The target is phosphonoacetate hydrolase from Geobacter argillaceus, or possibly one domain of it: MQGHGPVNSFGSREAASLRREMWFTEDTLKAQGAVLKNSGGIMAKGYLANKEHMSAIQMLGKGLAKRAGFRCEWCGGSDDLRPWDYRPDQEPEEAGLALLCSGCRELADGRQGDAHQLRGIRDALWSDIPAVAEGAARVLARSREPWAREAIDESFIDDTVKAELLKGL

The starting design is a 77-residue minibinder: QPVEDMTPEELRKYLRSRGRMVLEFLRAGLFDESEYEEVERLIAEVAKIDPELAAELQRALEENKREFAELRRRMQQ

Computed backbone of the complex, before any changes:
């Protein structure tokens, strides 16, 4: 019996089906990984590490969405919710991810928020999730809201992080 | 904000947002057979406000079921 293409060699459609491997066996995942490495040809180490990082975030995504109640973890909104990575230099974990709407992701990227928007994320400071509380505190520490520095100081955020956020401002 | 306190417009936004995220999870294969009933209930709610999204969800659910069964069959060979 000669090997059949669908079982022993994977085309683009079979590879797409195997991208669902996180619900299937470890052997299937290993086979897909080997195929991608061989077929990639010129894939750099940075590409594979980034792909693995994004895949890990995707695997956490359902748990993250359930933790968030399918709402933005900073403001409670529902517009274009996506995972936001508070600790991109570390392996992904739920504590380092927040589910954020588009507006809050813009705040995280450095866009200056108005007073209404910034007030809408104040309650995030009381979360026990670092990506939620410390992430929101970074946004608020950059703001000129008169209440923000006191709210950060009164929060349960780690004292070392508080000192860092408040020292240059 | 609790779901029961949402205005109709807030509820529509919420259901579209949840539906689109679940669609992404279905396409990534993150659901198993024990979760299909919950997904079906969501599809019924989405259908009330966005029939096109509900149809996409239904197709993705059916594709998920087919691909899971096909992969299980391959693993038995």
């Amino acid at each position: 019996m000669q090997g059949h293409g669908p079982v022993n060699s994977f085309g683009s459609r079979e590879a797409a089906s195997l991208r669902r491997e996180m619900w299937f066996t470890e052997d299937t995942l290993k086979a897909q990984g080997a195929v991608l490495k061989n077929s990639g040809g010129i894939m750099a180490k940075g590409y594979l590490a980034n792909k693995e990082h994004m895949s890990a975030i995707q695997m956490l995504g359902k748990g993250l969405a359930k933790r968030a109640g399918f709402r933005c973890e900073w403001c409670g909104g529902s517009d274009d919710l996506r995972p936001w990575d508070y600790r991109p230099d570390q392996e992904p974990e739920e504590a380092g991810l927040a589910l954020l709407c588009s507006g809050c992701r813009e705040l995280a990227d450095g866009r200056q928020g108005d007073a209404h928007q910034l007030r809408g994320i104040r309650d995030a400071l009381w979360s026990d999730i670092p990506a939620v509380a410390e992430g929101a505190a970074r946004v608020l520490a950059r703001s000129r809201e008169p209440w923000a520095r006191e709210a950060i100081d009164e929060s349960f955020i780690d004292d070392t992080v508080k000192a860092e956020l408040l020292k240059g401002l | 904000q609790p779901v029961e306190d949402m205005t109709p417009e807030e509820l529509r936004k919420y259901l579209r947002s949840r539906g689109r995220m679940v669609l992404e999870f279905l396409r990534a294969g993150l659901f198993d057979e024990s979760e299909y009933e919950e997904v079906e209930r969501l599809i019924a709610e989405v259908a009330k406000i966005d029939p096109e999204l509900a149809a996409e969800l239904q197709r993705a659910l059916e594709e998920n079921k087919r691909e899971f069964a096909e992969l299980r069959r391959r693993m038995q060979q």

The site combines a hydrophobic patch with basic side chains. The binder's first helix lays Tyr14, Arg18, Met21 and Phe25 across a surface that includes target Ala65, Phe70, Leu81 and Leu99. Binder Leu30 reaches target Met22 and Met59, and binder Glu35 pairs with target Lys62 and Lys66. Every structure and outcome here is computed, and none is measured.

The first mutant has valine in place of binder Phe25 and tryptophan in place of Leu30, and it may well bind far less avidly than the starting design, our initial reference. Phe25 normally rests against target Gly61, Lys62 and Ala65, with Leu30 in the following loop. The mutant cannot be placed reliably, so there are no new contacts to read. Valine may leave a gap, or tryptophan may crowd the loop. Neither swap is kept.

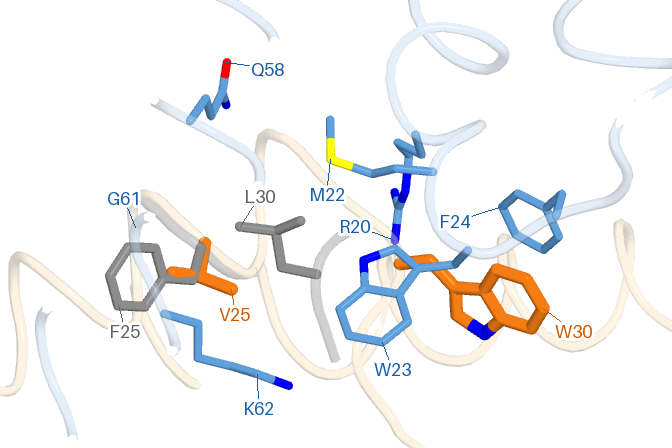
Valine at 25 and tryptophan at 30 are laid onto the reference pose near target Met22, Trp23, Gly61 and Lys62, with old side chains gray, new ones orange and target residues blue. These views use one predicted model apiece and draw its polar contacts as dashes; the text counts only contacts that most of the models share.

Aspartate in place of binder Tyr14 and glutamate in place of Phe25 give a far worse predicted binder. Tyr14 lies against target Phe70 and Arg71 in the reference, but the mutant has no trustworthy pose. Both first-helix rings become carboxylates, which are costly to strip of water and probably suit this patch poorly. The reference stands.

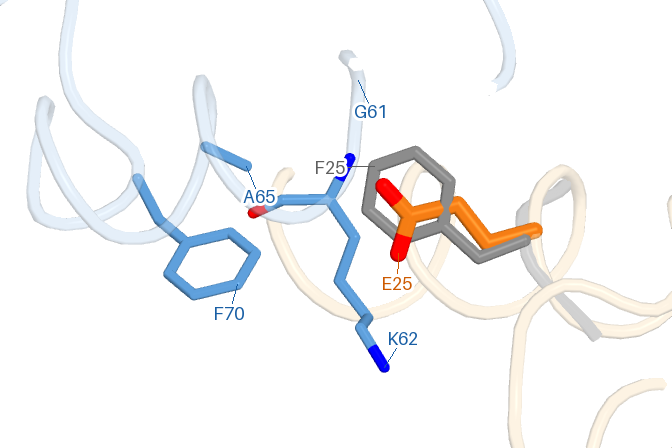
Glutamate at 25 is laid onto the reference pose beside target Gly61, Lys62, Ala65 and Phe70.

Relative to the reference, histidine in place of binder Asn64 makes the modelled interaction neither stronger nor weaker. Neither side chain holds a steady contact from this third-helix position. The binder shifts, bringing its Val22 onto target Phe70 while its Leu30 loses a backbone hydrogen bond to target Lys62. These changes may cancel, and the swap is set aside.

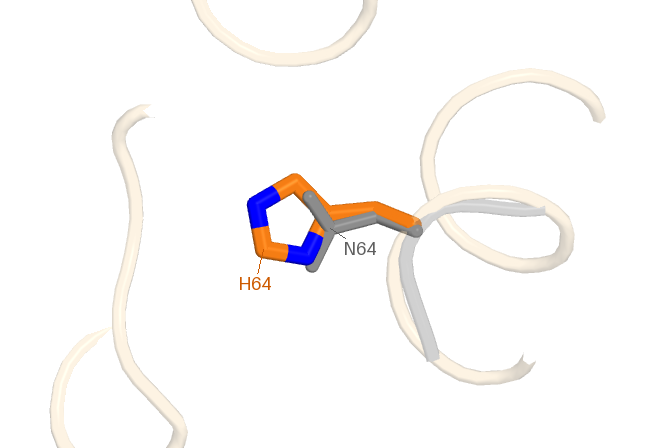
Histidine replaces Asn64, with the old binder laid onto the new pose and no target residue close enough to draw.

When alanine is introduced in place of binder Val22, the predicted complex is weaker. Valine, on the first helix, only grazes target Phe70; alanine loses even that, and the pose moves. The larger, branched side chain may help seat the helix, though so small a contact is a thin explanation. Valine stays.

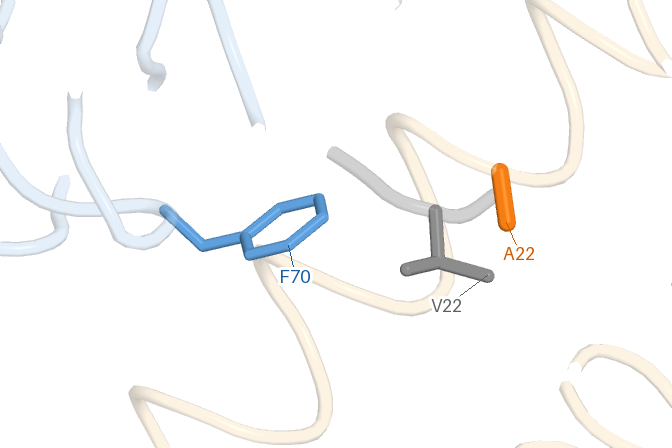
Alanine replaces Val22 near target Phe70.

With lysine in place of binder Glu67, predicted binding appears enhanced. The swap removes a salt bridge from the third helix to target Arg20, and lysine finds no steady partner. The binder resettles, however: its Val22 meets target Phe70, its Glu38 pairs with target Lys66, and its Leu71 reaches target Thr25. Perhaps the old bridge holds the binder in a less favorable orientation. This mutant becomes the reference.

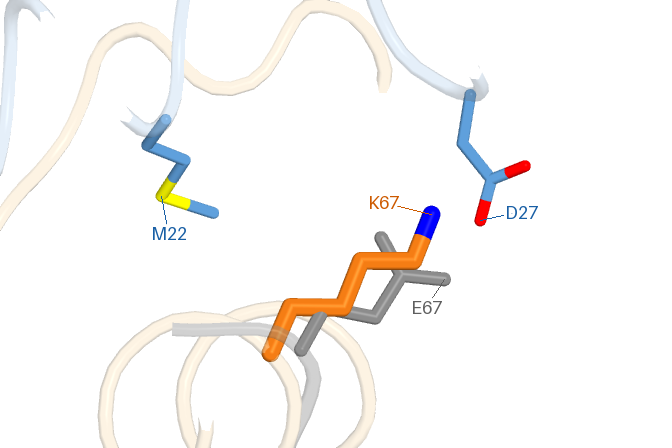
Lysine replaces Glu67 near target Met22 and Asp27, with the old binder laid onto the new pose.

With tryptophan in place of its Phe25, the binder is expected to bind less avidly. The indole keeps target Gly61, Lys62 and Ala65 and adds Phe70, while the binder's loop gains contacts with target Gln58 and Ala15. Yet binder Val22 leaves Phe70, and binder Glu35 and Glu38 lose their bridges to target Lys66. The bigger ring seems to fit at its neighbors' expense, so phenylalanine stays.

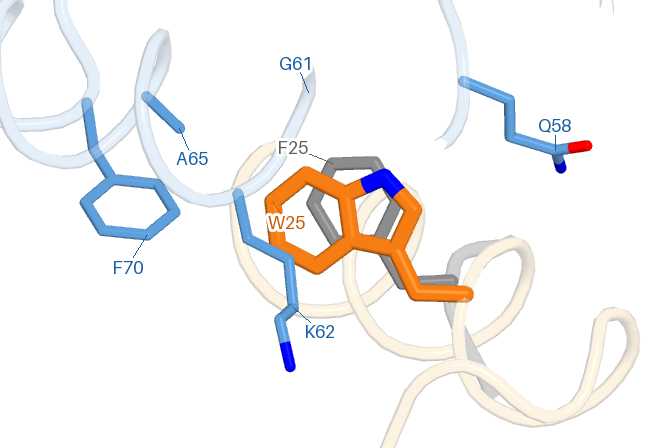
Tryptophan replaces Phe25 among target Gln58, Gly61, Lys62, Ala65 and Phe70.

Glutamine in place of binder Val3 and tyrosine in place of Phe68 make a worse binder in the calculation. Position 3, in the opening loop, has no steady contact either way. On the third helix, Phe68 leans on target Met22, a contact tyrosine does not keep. That loss may matter, but the two effects cannot be separated. The pair is dropped.

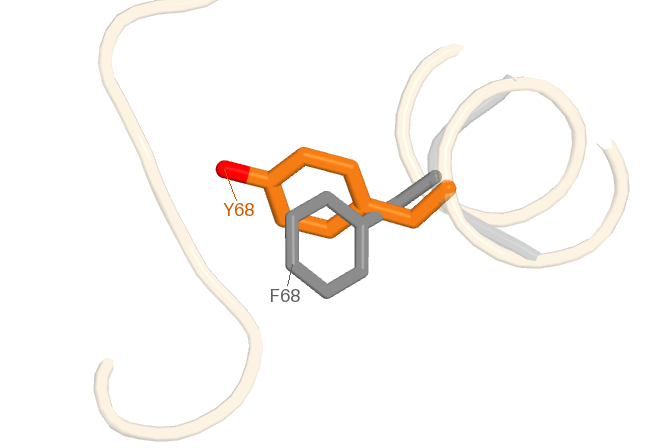
Tyrosine replaces Phe68, with the old binder laid onto the new pose and no target residue within drawing range.

Compared with the reference, alanine in place of binder Glu45 weakens the predicted interaction. This second-helix position has no steady target partner before or after, although the pose shifts and binder Leu71 comes off target Thr25. The contacts do not explain how the effect travels. Glutamate is retained.

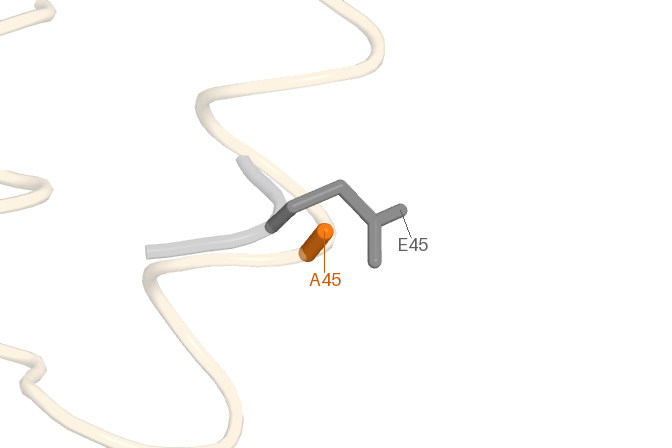
Alanine replaces Glu45, with no target residue near enough to show.

When the binder takes asparagine in place of Ser17 and threonine in place of Val22, the modelled complex is tighter. Serine touches target Ser78 and hydrogen-bonds to its backbone; the longer asparagine does both with target Leu81 instead. Threonine keeps valine's branched shape but only brushes target Phe70. Binder Ala28 and Lys67 pick up target Trp23 and Met22, respectively, while binder Glu38 and Leu71 let go of target Lys66 and Thr25. The new hydrogen bond plausibly contributes, but neither swap is tested alone. Both enter the reference.

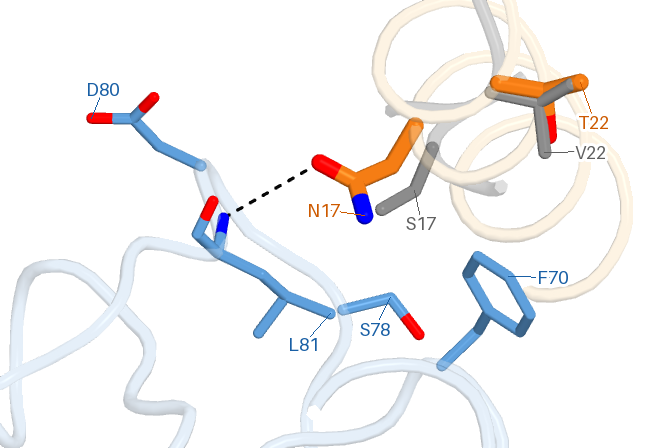
Asparagine at 17 and threonine at 22 appear with target Phe70, Ser78, Asp80 and Leu81.

In the presence of alanine in place of binder Val3, computed binding appears unaffected. A glancing contact with target Arg71 disappears, and binder Phe68 slips off target Leu18 as the pose adjusts. Neither contact seems to carry much weight, and the reference is unchanged.

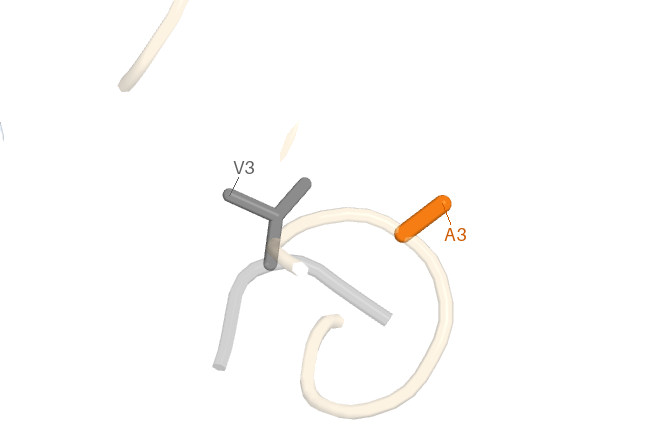
Alanine replaces Val3, with the old binder laid onto the new pose and no target residue close enough to appear.

With leucine in place of its Phe68, the binder is predicted to bind much as before. The ring contacts target Leu18 and Met22, whereas leucine holds neither, and in the shifted pose binder Lys67 also leaves Met22. This packing seems dispensable here, for reasons the contacts do not reveal. The swap is not carried forward.

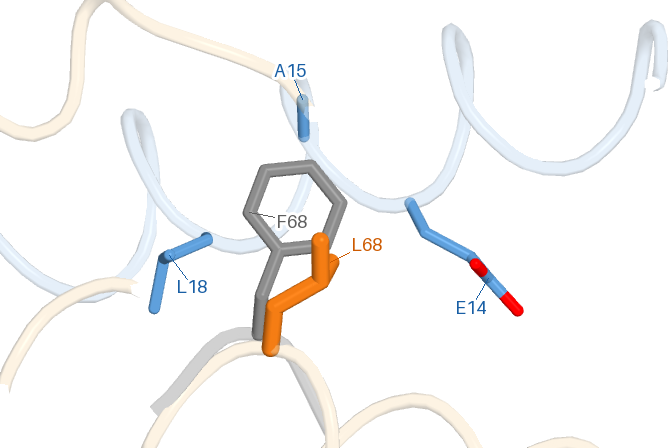
Leucine replaces Phe68 near target Glu14, Ala15 and Leu18, with the old binder laid onto the new pose.

Aspartate in place of binder Tyr14 and tryptophan in place of Ala28 yield a worse predicted binder. Aspartate trades packing against target Phe70 for a salt bridge to target Arg71. Tryptophan, at the end of the first helix, keeps target Trp23 and adds Ala31, Gln32 and Gln58. Binder Lys13 and Glu38 also form bridges to target Asp79 and Lys66, while binder Asn17 stops packing against target Leu81. Salt bridges compete with water and may not repay the lost aromatic packing, though the bulky tryptophan could also be responsible. Both swaps are discarded.

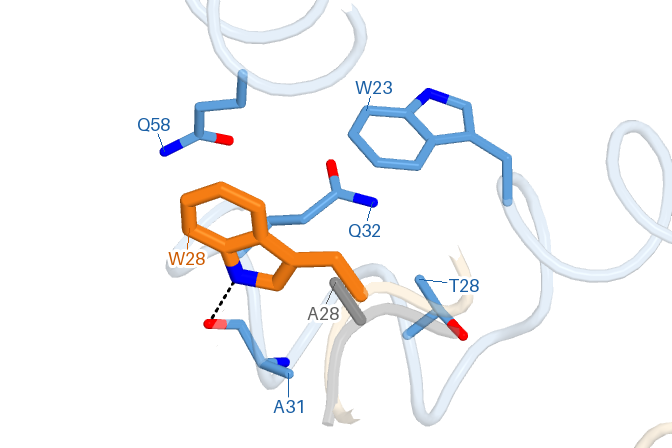
Tryptophan replaces Ala28 beside target Trp23, Thr28, Ala31, Gln32 and Gln58.

Against the reference, aspartate in place of binder Pro2 and arginine in place of Phe25 make the computed interaction far weaker. Proline merely skims target Arg71, while Phe25 covers the target helix at Gly61, Lys62 and Ala65. No dependable pose emerges. I suspect the positive charge placed beside Lys62, although the pair cannot establish that. The reference holds.

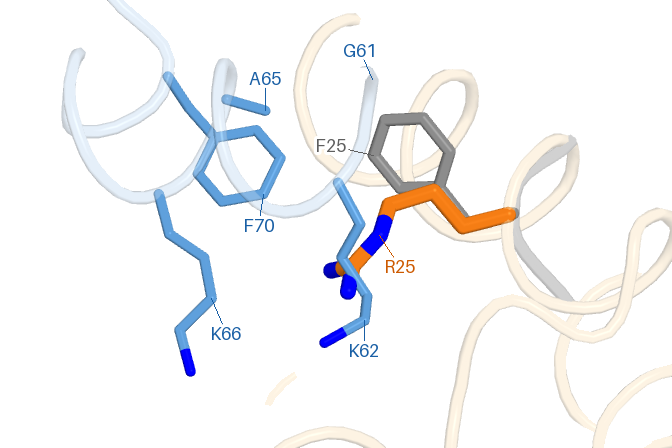
Arginine at 25 is laid onto the reference pose near target Gly61, Lys62, Ala65, Lys66 and Phe70.

When histidine is introduced in place of binder Asn64 along with tyrosine in place of Phe68, the predicted complex is tighter. Previously Asn64 grazes target Met22, and Phe68 rests on target Leu18 and Met22. Now the pose shifts and both new rings settle against target Trp23, whose broad indole suits aromatic partners. Binder Ala28 gives up Trp23, but binder Gly29 and Phe31 gain backbone hydrogen bonds to target Arg19, and binder Lys13 meets target Asp79. Histidine alone and tyrosine paired with Gln3 bring no gain in earlier designs, so the benefit may depend on their combination or on swaps adopted since. This mutant becomes the reference.

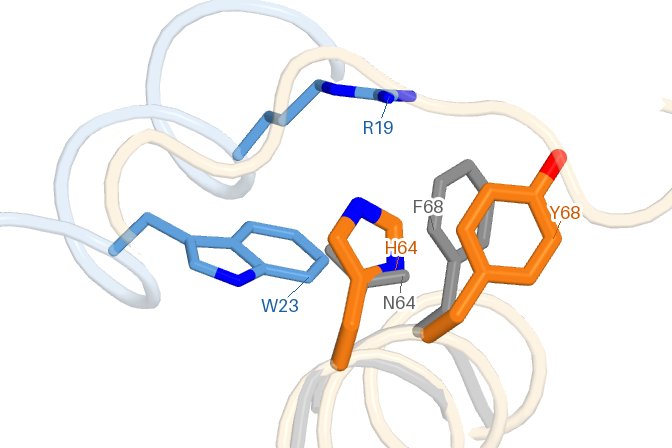
Histidine at 64 and tyrosine at 68 appear with target Arg19 and Trp23, with the old binder laid onto the new pose.

With glutamine in place of binder Arg27 and aspartate in place of Glu35, modelled binding appears essentially unchanged. Position 27 still only brushes target Trp23, and the shorter acid on the second helix still pairs with target Lys62, suggesting some latitude in length. Binder Leu30 gains a backbone hydrogen bond to Lys62, and binder Tyr68 and Leu71 reach target Phe10, without evident benefit. Neither swap is kept.

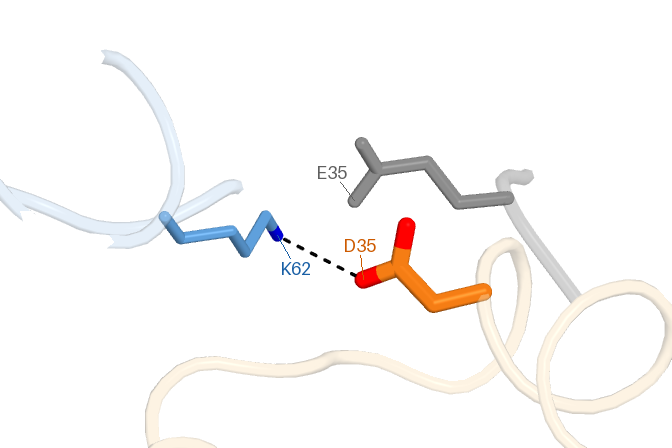
Aspartate replaces Glu35 beside target Lys62.

The best design overall carries Asn17, Thr22, His64, Lys67 and Tyr68. Its interface is confidently modelled, and it is predicted to bind far better than the starting design: QPVEDMTPEELRKYLRNRGRMTLEFLRAGLFDESEYEEVERLIAEVAKIDPELAAELQRALEEHKRKYAELRRRMQQ

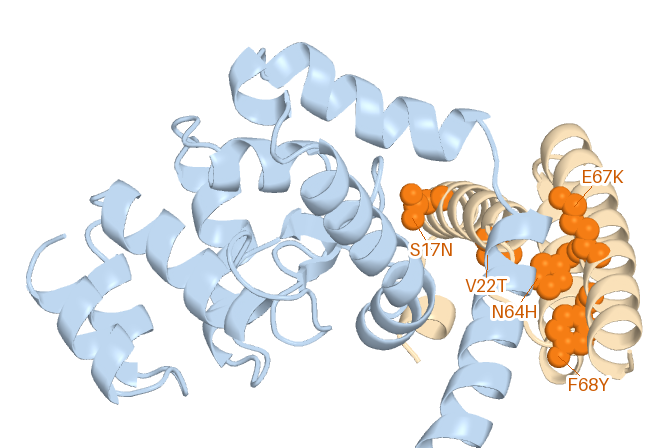
The final complex has the target in pale blue and the binder in pale orange, with side chains that differ from the start as orange spheres.

For this target, the predictions favor a first helix that covers the patch around target Phe70 with binder Tyr14, Arg18, Met21 and Phe25. Phenylalanine is the best residue tried at 25: tryptophan alone fares worse, and every pair containing valine, glutamate or arginine there fares far worse. Both pairs with aspartate at 14 also lose ground, which argues for keeping the ring. Binder position 22 seems to want a branched side chain rather than alanine, and position 17 a polar one that reaches the target backbone, with asparagine favored alongside Thr22.

Beyond that helix, the favored design offers loop backbone and Asp32 to target Arg19, and an acid at 35 to target Lys62. Its third helix sets His64 and Tyr68 together against target Trp23, with lysine preferred to glutamate at 67. The predictions argue against putting charges in place of the first helix's aromatic rings, assuming that a noncontacting residue such as binder Glu45 is free to change, or choosing a swap merely because it adds contacts.